Engineer: What is the target?

Analyst: It is dUTP diphosphatase, the enzyme that hydrolyzes dUTP, though the sequence may cover just one domain.

Engineer: The target sequence is: MTKVLKLHADAVIPAIANPGDAGLDLTAIEPVVIKPGCQANIRTGLAFGLPEGTVGLIWPRSKLAAKYGLDVMAGVVDQGYTGEVMVNLINHSDRTIELFKGDKVAQMLIQPVYSSMFDLEVVDSLEETQRGTSGINDTEMRLRN

The starting design, a 66-residue minibinder, is: DVEEFRRLMMEDPDAGVAFARQMKAENPDYHAQVDLYDENGKRYAEVSLEEDAIVIVIWDPDLLNR

This is the structural model for those sequences.
């Protein structure tokens, strides 16, 4: 169960707006102006008690990203973080953007993570898989050209 | 009313924002996009009432002193 704490009278508790929505809405408690190529930290006035074995992932809202060029930076909220959640937006557009108090400026996914898998074993080789080493610079891409 | 939204945003942005949010609360399908003009009639901004946000796009960096 996720716990939420209001740190500010103007903070907005995220609601489950639609069945199947992946993220919790993060709402600005104050206006913000972001010049082209600049970034700003936006206060939500909220702190979260994340469930054990989870992480908060802050993601852009599609309209703000696709139409206005606003993207999220520094989006990882560790389970142990109980301070105010900030939304950092960078403005990739060529125009100054202003957002207002009450705007939904991002969303946060709460994702299970395998924290016990951070005990690393250093190896000198990996077992072969069907995928293998295929990727951006893989041999399969070269052969198809 | 789109013209009332434009007038309020130009005269008192806080009042314009309050007007837009009230309209959206009363009618979730309410949408507005309006241009704002300076004292010389030059367009300096576009205000959009999106589903989840009120967004101003500003064309002139010197207008940051509003």
């Amino acid at each position: 169960m996720t716990k939420v704490l209001k740190l500010h009278a103007d903070a907005v508790i995220p609601a489950i707006a639609n069945p199947g929505d992946a993220g919790l809405d993060l709402t600005a408690i104050e206006p913000v102006v972001i010049k082209p190529g600049c970034q700003a930290n936006i206060r939500t006035g909220l702190a979260f008690g994340l469930p054990e074995g989870t992480v908060g992932l802050i993601w852009p809202r599609s309209k703000l990203a696709a139409k206005y060029g606003l993207d999220v930076m520094a989006g990882v909220v560790d389970q142990g973080y109980t301070g105010e959640v900030m939304v950092n937006l960078i403005n990739h557009s060529d125009r100054t953007i202003e957002l207002f108090k009450g705007d939904k400026v991002a969303q946060m996914l709460i994702q299970p993570v395998y924290s016990s898998m951070f005990d690393l074993e250093v190896v000198d080789s990996l077992e072969e898989t069907q995928r293998g080493t295929s990727g951006i610079n893989d041999t399969e891409m070269r052969l198809r050209n | 009313d789109v013209e009332e939204f434009r007038r309020l945003m130009m005269e008192d942005p806080d009042a314009g924002v309050a007007f837009a949010r009230q309209m959206k609360a009363e009618n979730p399908d309410y949408h507005a996009q309006v241009d704002l003009y300076d004292e010389n009639g030059k367009r300096y901004a576009e205000v959009s009432l999106e589903e989840d946000a009120i967004v101003i796009v500003i064309w002139d960096p010197d207008l940051l002193n509003r």

Where does it sit?

Analyst: The site combines a helical stretch of the target, bearing Lys63, Leu64, Lys67 and Tyr68, with a strand from Ile97 to Leu99. Loops add Arg61, Arg95, Thr96 and Phe100 through Lys104. The binder's third strand pairs with the target's strand, and its second helix lies by Phe100. All structures and outcomes here are computed, and none has been measured experimentally.

Engineer: What happens if the binder takes Glu50 to Ala together with Ala53 to Trp?

Analyst: The pair is computed to be unfavorable, so the starting design remains the incumbent. Glu50 forms salt bridges with the target's Lys63 and Lys67 and a hydrogen bond to Tyr68, all lost with alanine. Trp53 lies against Lys63, Leu64 and Tyr68 instead of Asp103, and binder Asp52 releases target Lys104. The new packing apparently cannot repay the polar losses, but neither edit can be blamed alone.

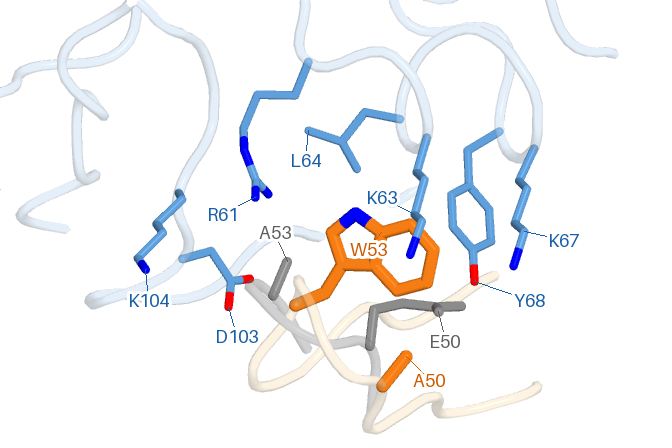
Glu50 to Ala and Ala53 to Trp near target Lys63, Leu64, Lys67 and Tyr68, with old side chains gray, new ones orange and target residues blue. These views use one predicted model apiece and draw its polar contacts as dashes; the description keeps to bonds found in a majority of the models.

Engineer: What about Val17 to Ile, in the second helix?

Analyst: That is computed to be neutral and is not kept. Either side chain rests against the target's Phe100, so the extra carbon seems to add little.

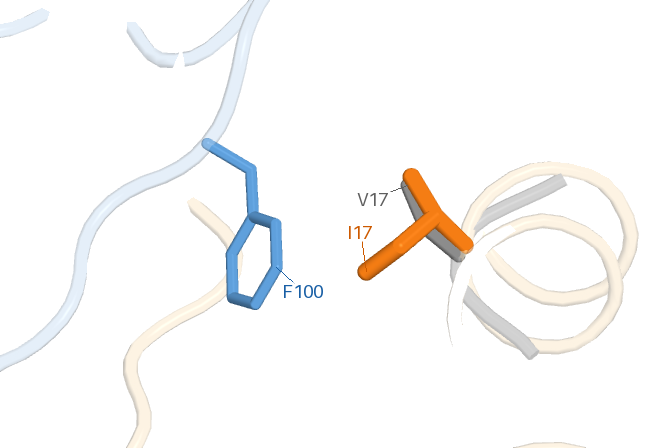
Val17 to Ile beside target Phe100.

Engineer: And Met9 to Ile, in the first helix?

Analyst: It is expected to reduce affinity. Met9 grazes the target's Phe100, whereas isoleucine makes no lasting contact. The shorter, branched side chain may lack the reach, and it also suits a helix less well.

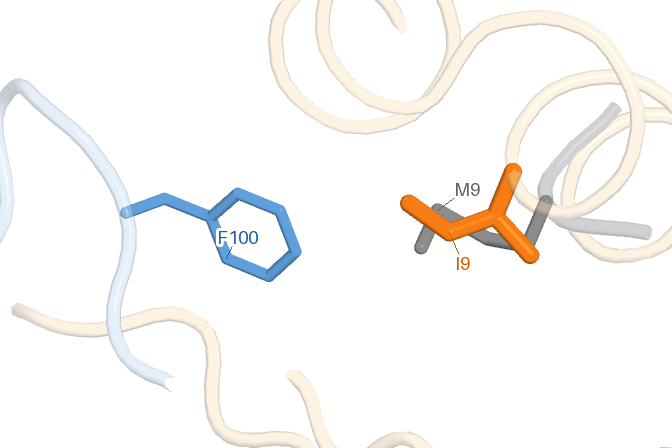
Met9 to Ile near target Phe100.

Engineer: How does Val55 to Phe fare, in the third strand?

Analyst: This candidate is computed to be unfavorable. Val55 nestles against the target's Tyr68 and Leu99, but phenylalanine only brushes Glu98 and Leu99. Binder Asp52 also loses its backbone hydrogen bond to Lys104, and Val57 leaves Ile97. The ring is probably too bulky for the strand to lie flush.

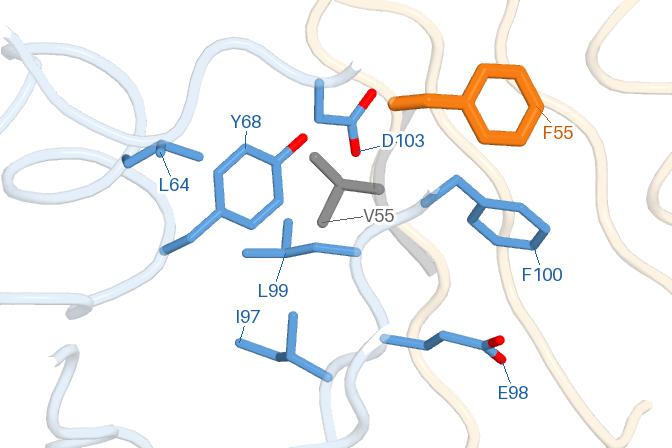
Val55 to Phe with target Tyr68, Glu98 and Leu99.

Engineer: Does Arg66 to Met, at the binder's tail, matter?

Analyst: Affinity is expected to stay about the same, and the starting design stands. Neither residue settles on the target. Binder Met9 gains contact with Phe100, without evident benefit.

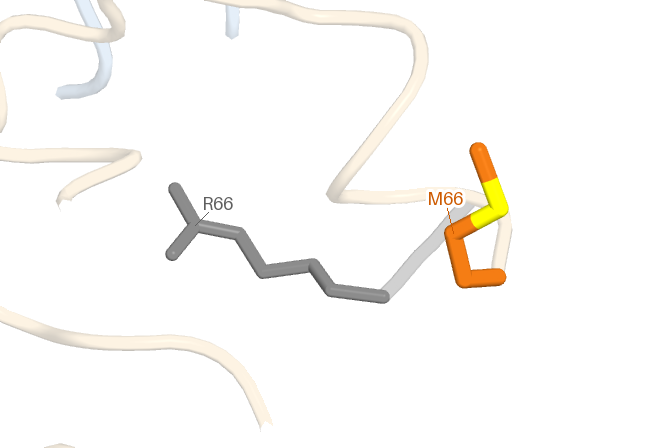
Arg66 to Met, with the old binder laid onto the new pose and no target residue close enough to draw.

Engineer: What does Ile54 to Glu do, in the third strand?

Analyst: It is expected to enhance affinity, and this candidate becomes the incumbent. Ile54 lies against the target's Phe100, with a backbone hydrogen bond to Asp103. Glu54 instead forms a salt bridge with Arg61 and rests against Asp103. The pose shifts, bringing binder Met9, Pro13 and Val55 onto Phe100 at the cost of some contacts from Ser48 and Asp52.

The strand appears to slip by one residue, since Ile56 now holds Val55's former place against Tyr68 and Leu99. The gain may owe as much to this rearrangement as to the charge.

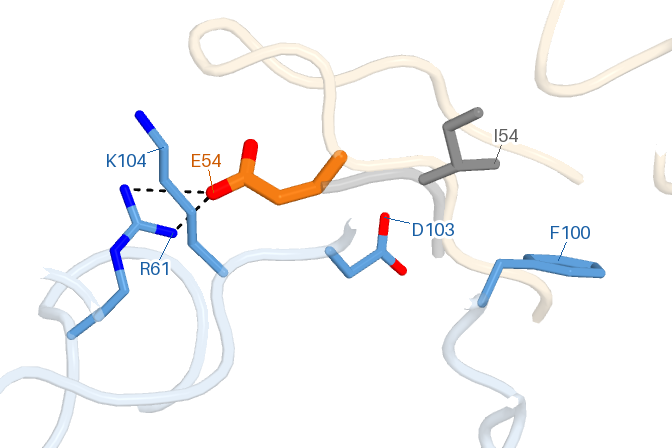
Ile54 to Glu among target Arg61, Phe100, Asp103 and Lys104.

Engineer: With Glu54 in place, what about Ile56 to Trp?

Analyst: The edit is computed to be strongly unfavorable. Ile56 fits against the target's Tyr68 and Leu99, but tryptophan leaves no reliably predicted arrangement, so its contacts cannot be read. As with Phe55 earlier, a large ring probably overfills this spot.

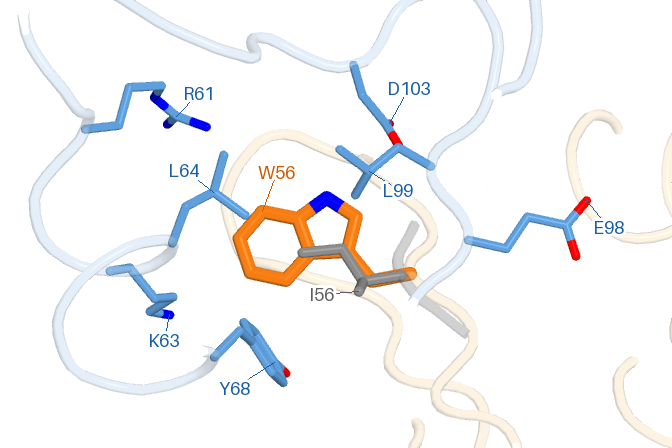
Ile56 to Trp with target Leu64, Tyr68 and Leu99.

Engineer: And Glu51 to Arg, in the loop before that strand?

Analyst: The reversal is expected to reduce affinity. Glu51 has a salt bridge with the target's Lys63, which arginine merely skims. Putting a positive charge beside that lysine plausibly turns attraction into repulsion.

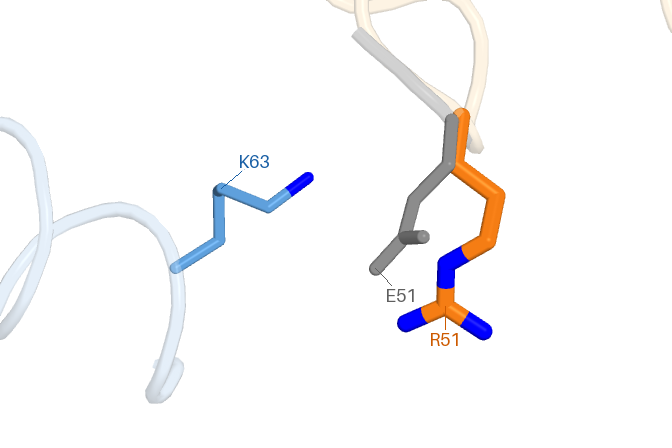
Glu51 to Arg beside target Lys63.

Engineer: What if Val17 to Ile is combined with Glu50 to Gln?

Analyst: Together they are expected to reduce affinity sharply. The incumbent has Val17 against the target's Phe100 and Glu50 engaging Lys63, Lys67 and Tyr68, while the candidate yields no trustworthy placement. Glutamine cannot form salt bridges, making it the likelier cause. Still, Ile17 was neutral only before the pose shifted, so the blame is uncertain.

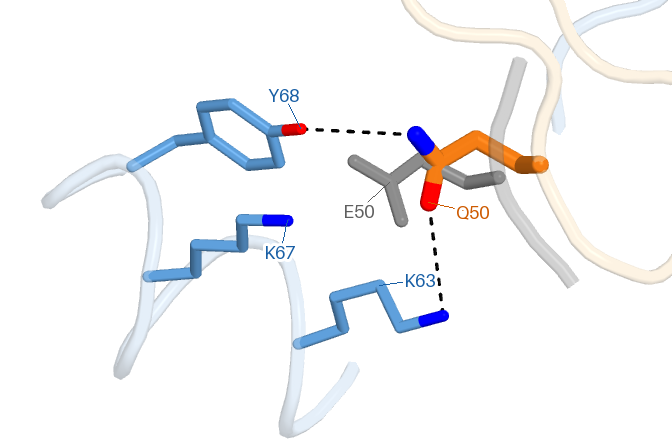
Glu50 to Gln with target Lys63, Lys67 and Tyr68.

Engineer: How does Ile56 to Val compare with the incumbent?

Analyst: It is computed to be unfavorable. Ile56 covers the target's Tyr68 and Leu99, whereas Val56 pairs its backbone with Glu98 and lies against Glu98 and Phe100. Position 56 has those contacts in the starting design, which suggests the strand slips back. Isoleucine may be the size that holds the shifted arrangement, with valine too small and tryptophan too large.

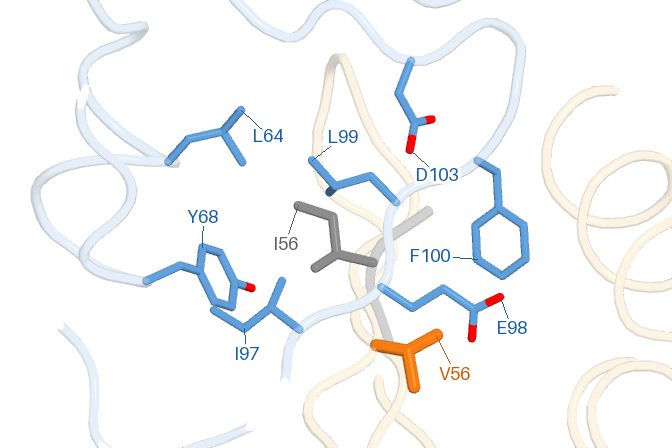
Ile56 to Val with target Tyr68, Glu98, Leu99 and Phe100.

Engineer: What about Trp59 to Tyr, at the end of that strand?

Analyst: This edit is computed to be favorable and joins Glu54 in the new incumbent. Tyrosine keeps the backbone pairing and packing with the target's Thr96 and the hydrogen bond to Glu98, though it no longer leans on Glu98. Binder Glu46 gains a salt bridge with target Arg95, which also comes near the like-charged binder Arg43. The smaller ring may let this end settle more comfortably.

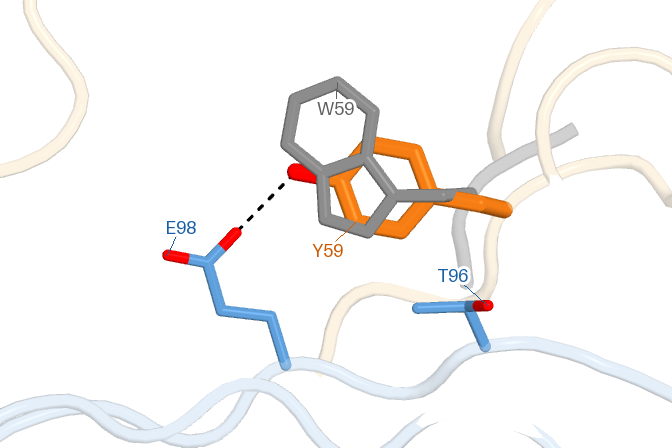
Trp59 to Tyr beside target Thr96 and Glu98.

Engineer: And Ser48 to Met, in the second strand?

Analyst: No real change in affinity is expected, so serine stays. Ser48 is only in glancing contact with the target's Lys67 and Tyr68. Methionine lies against Tyr68, but covering more of that ring seems to earn nothing.

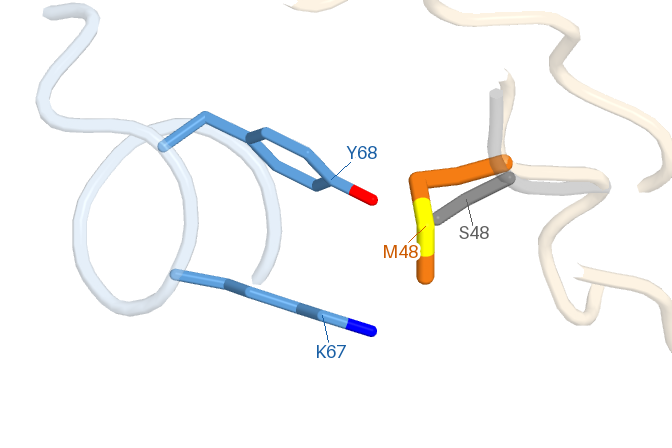
Ser48 to Met near target Lys67 and Tyr68.

Engineer: What comes of Ala53 to Val?

Analyst: A large reduction in affinity is expected. Both residues scarcely reach the target's Asp103, and binder Tyr59 even gains a backbone hydrogen bond to Arg95, so the contacts do not explain it. Branching might strain the turn leading into the strand.

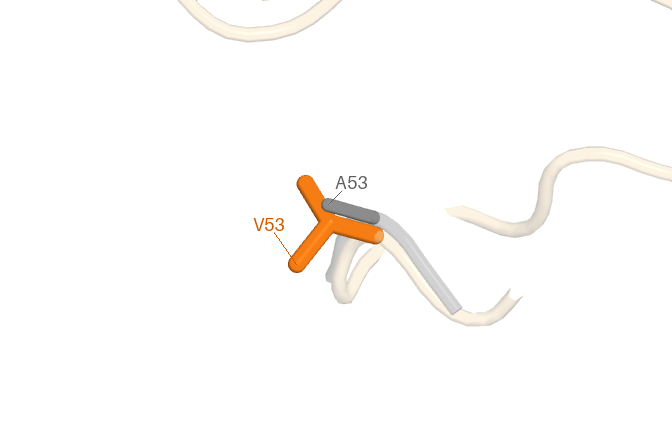
Ala53 to Val, with no target residue close enough to draw.

Engineer: How about Tyr59 to Arg?

Analyst: That candidate is computed to be unfavorable. Arginine preserves the contacts with the target's Thr96 and replaces the hydrogen bond to Glu98 with a salt bridge, but binder Glu46 loses its bridge to Arg95. An exposed ion pair may be worth less here than a compact, rigid ring.

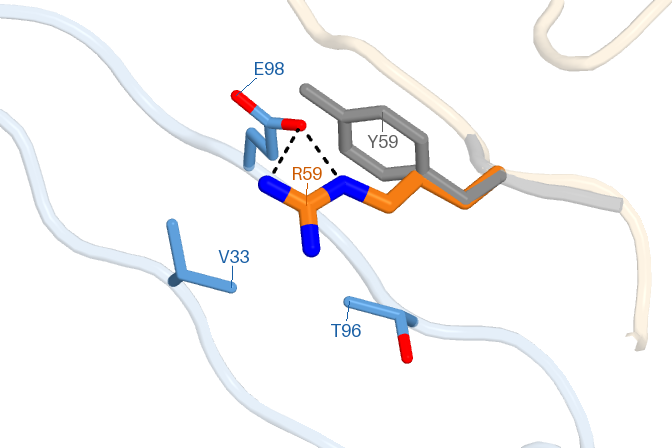
Tyr59 to Arg with target Val33, Thr96 and Glu98.

Engineer: What happens with Glu51 to Ser plus Asp52 to Gly?

Analyst: The combination is computed to be neutral and is not adopted. Position 51 gives up what is now a faint contact with the target's Lys63, and position 52 loses its salt bridge to Arg61 and most of its contact with Lys104. Binder Glu46 also releases Arg95. Glu54 moving against Lys104 and a backbone hydrogen bond from Tyr59 to Arg95 may compensate.

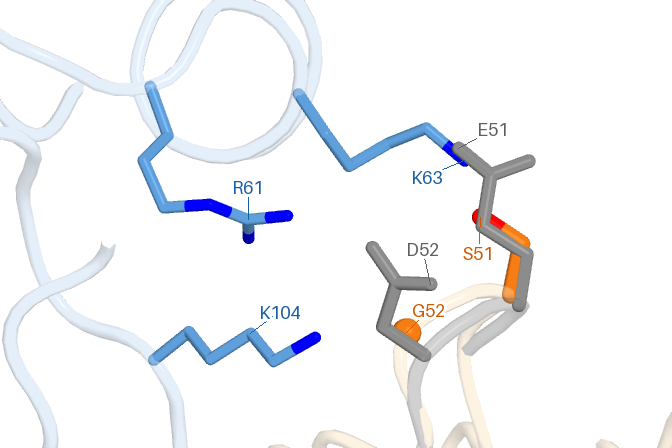
Glu51 to Ser and Asp52 to Gly near target Arg61, Lys63 and Lys104.

Engineer: And Ala53 to Gly?

Analyst: Affinity is expected to hold roughly level, and alanine stays. Glycine, like alanine, hardly meets the target's Asp103. The bridge from binder Glu46 to Arg95 disappears again, so it seems dispensable. Given the valine result, position 53 appears to need a small residue.

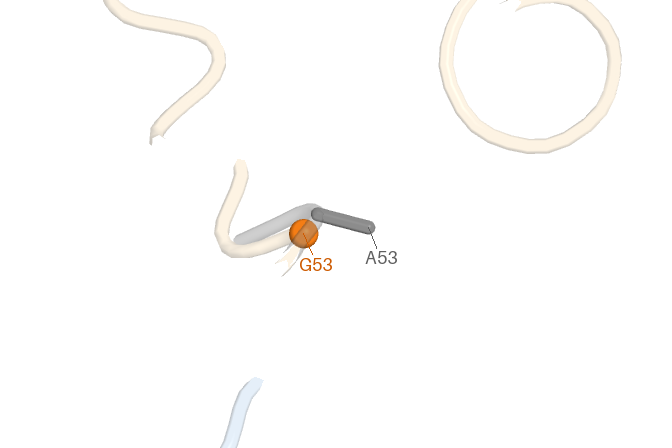
Ala53 to Gly, with no target residue near enough to show.

Engineer: What about Glu54 to Asn together with Ile58 to Met?

Analyst: They are expected to enhance affinity, and both enter the incumbent. Asn54 gives up the salt bridge with the target's Arg61, but stays against Asp103 and adds packing and a hydrogen bond to the backbone of Lys104. Met58 keeps isoleucine's contacts with Tyr68 and Arg95, reaches Ile97, and hydrogen-bonds to Arg95 through its backbone. Binder Gln33 and Ser48 gain hydrogen bonds to Lys67, and Asp52's backbone gains one to Lys104.

A neutral amide may sit more easily beside Asp103, and flexible methionine may fill its space better, but the credit cannot be divided.

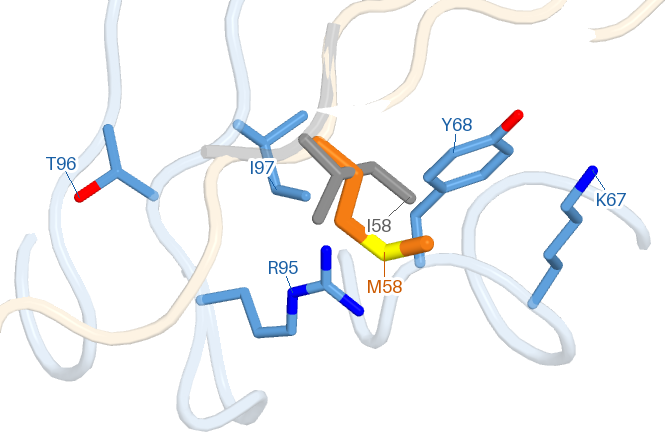
Ile58 to Met with target Lys67, Tyr68, Arg95, Thr96 and Ile97.

Engineer: Which design is best overall?

Analyst: The one carrying Asn54, Met58 and Tyr59. It is computed to be far more favorable than the start, with a confidently predicted interface.

Its sequence is: DVEEFRRLMMEDPDAGVAFARQMKAENPDYHAQVDLYDENGKRYAEVSLEEDANVIVMYDPDLLNR

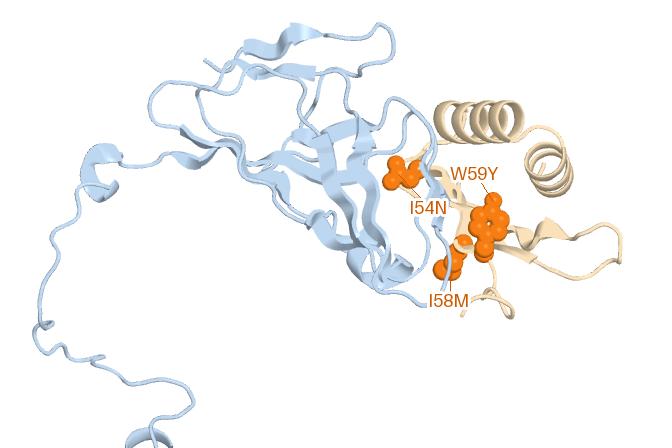
The final complex, with the target pale blue, the binder pale orange and side chains that differ from the start as orange spheres.

Engineer: So what does this target want from a binder?

Analyst: The predictions favor a strand whose backbone pairs with the target's Thr96 and Glu98, through binder positions 59 and 57. Medium-sized hydrophobic side chains, Ile56 and Met58, cover the target's Tyr68, Ile97 and Leu99, while Met9, Pro13, Val17, Val55 and Val57 gather around its Phe100. Tyrosine suits position 59 better than tryptophan or arginine.

Around that core, they favor a polar residue at binder position 54 near the target's Asp103 and Lys104, and an alanine or glycine at 53. An acid at 50, facing Lys63 and Lys67, looks worth keeping, although it is never changed alone. They disfavor large rings against Tyr68 and Leu99, valine at 53 or 56, isoleucine at 9, and a positive charge at 51 beside the target's Lys63.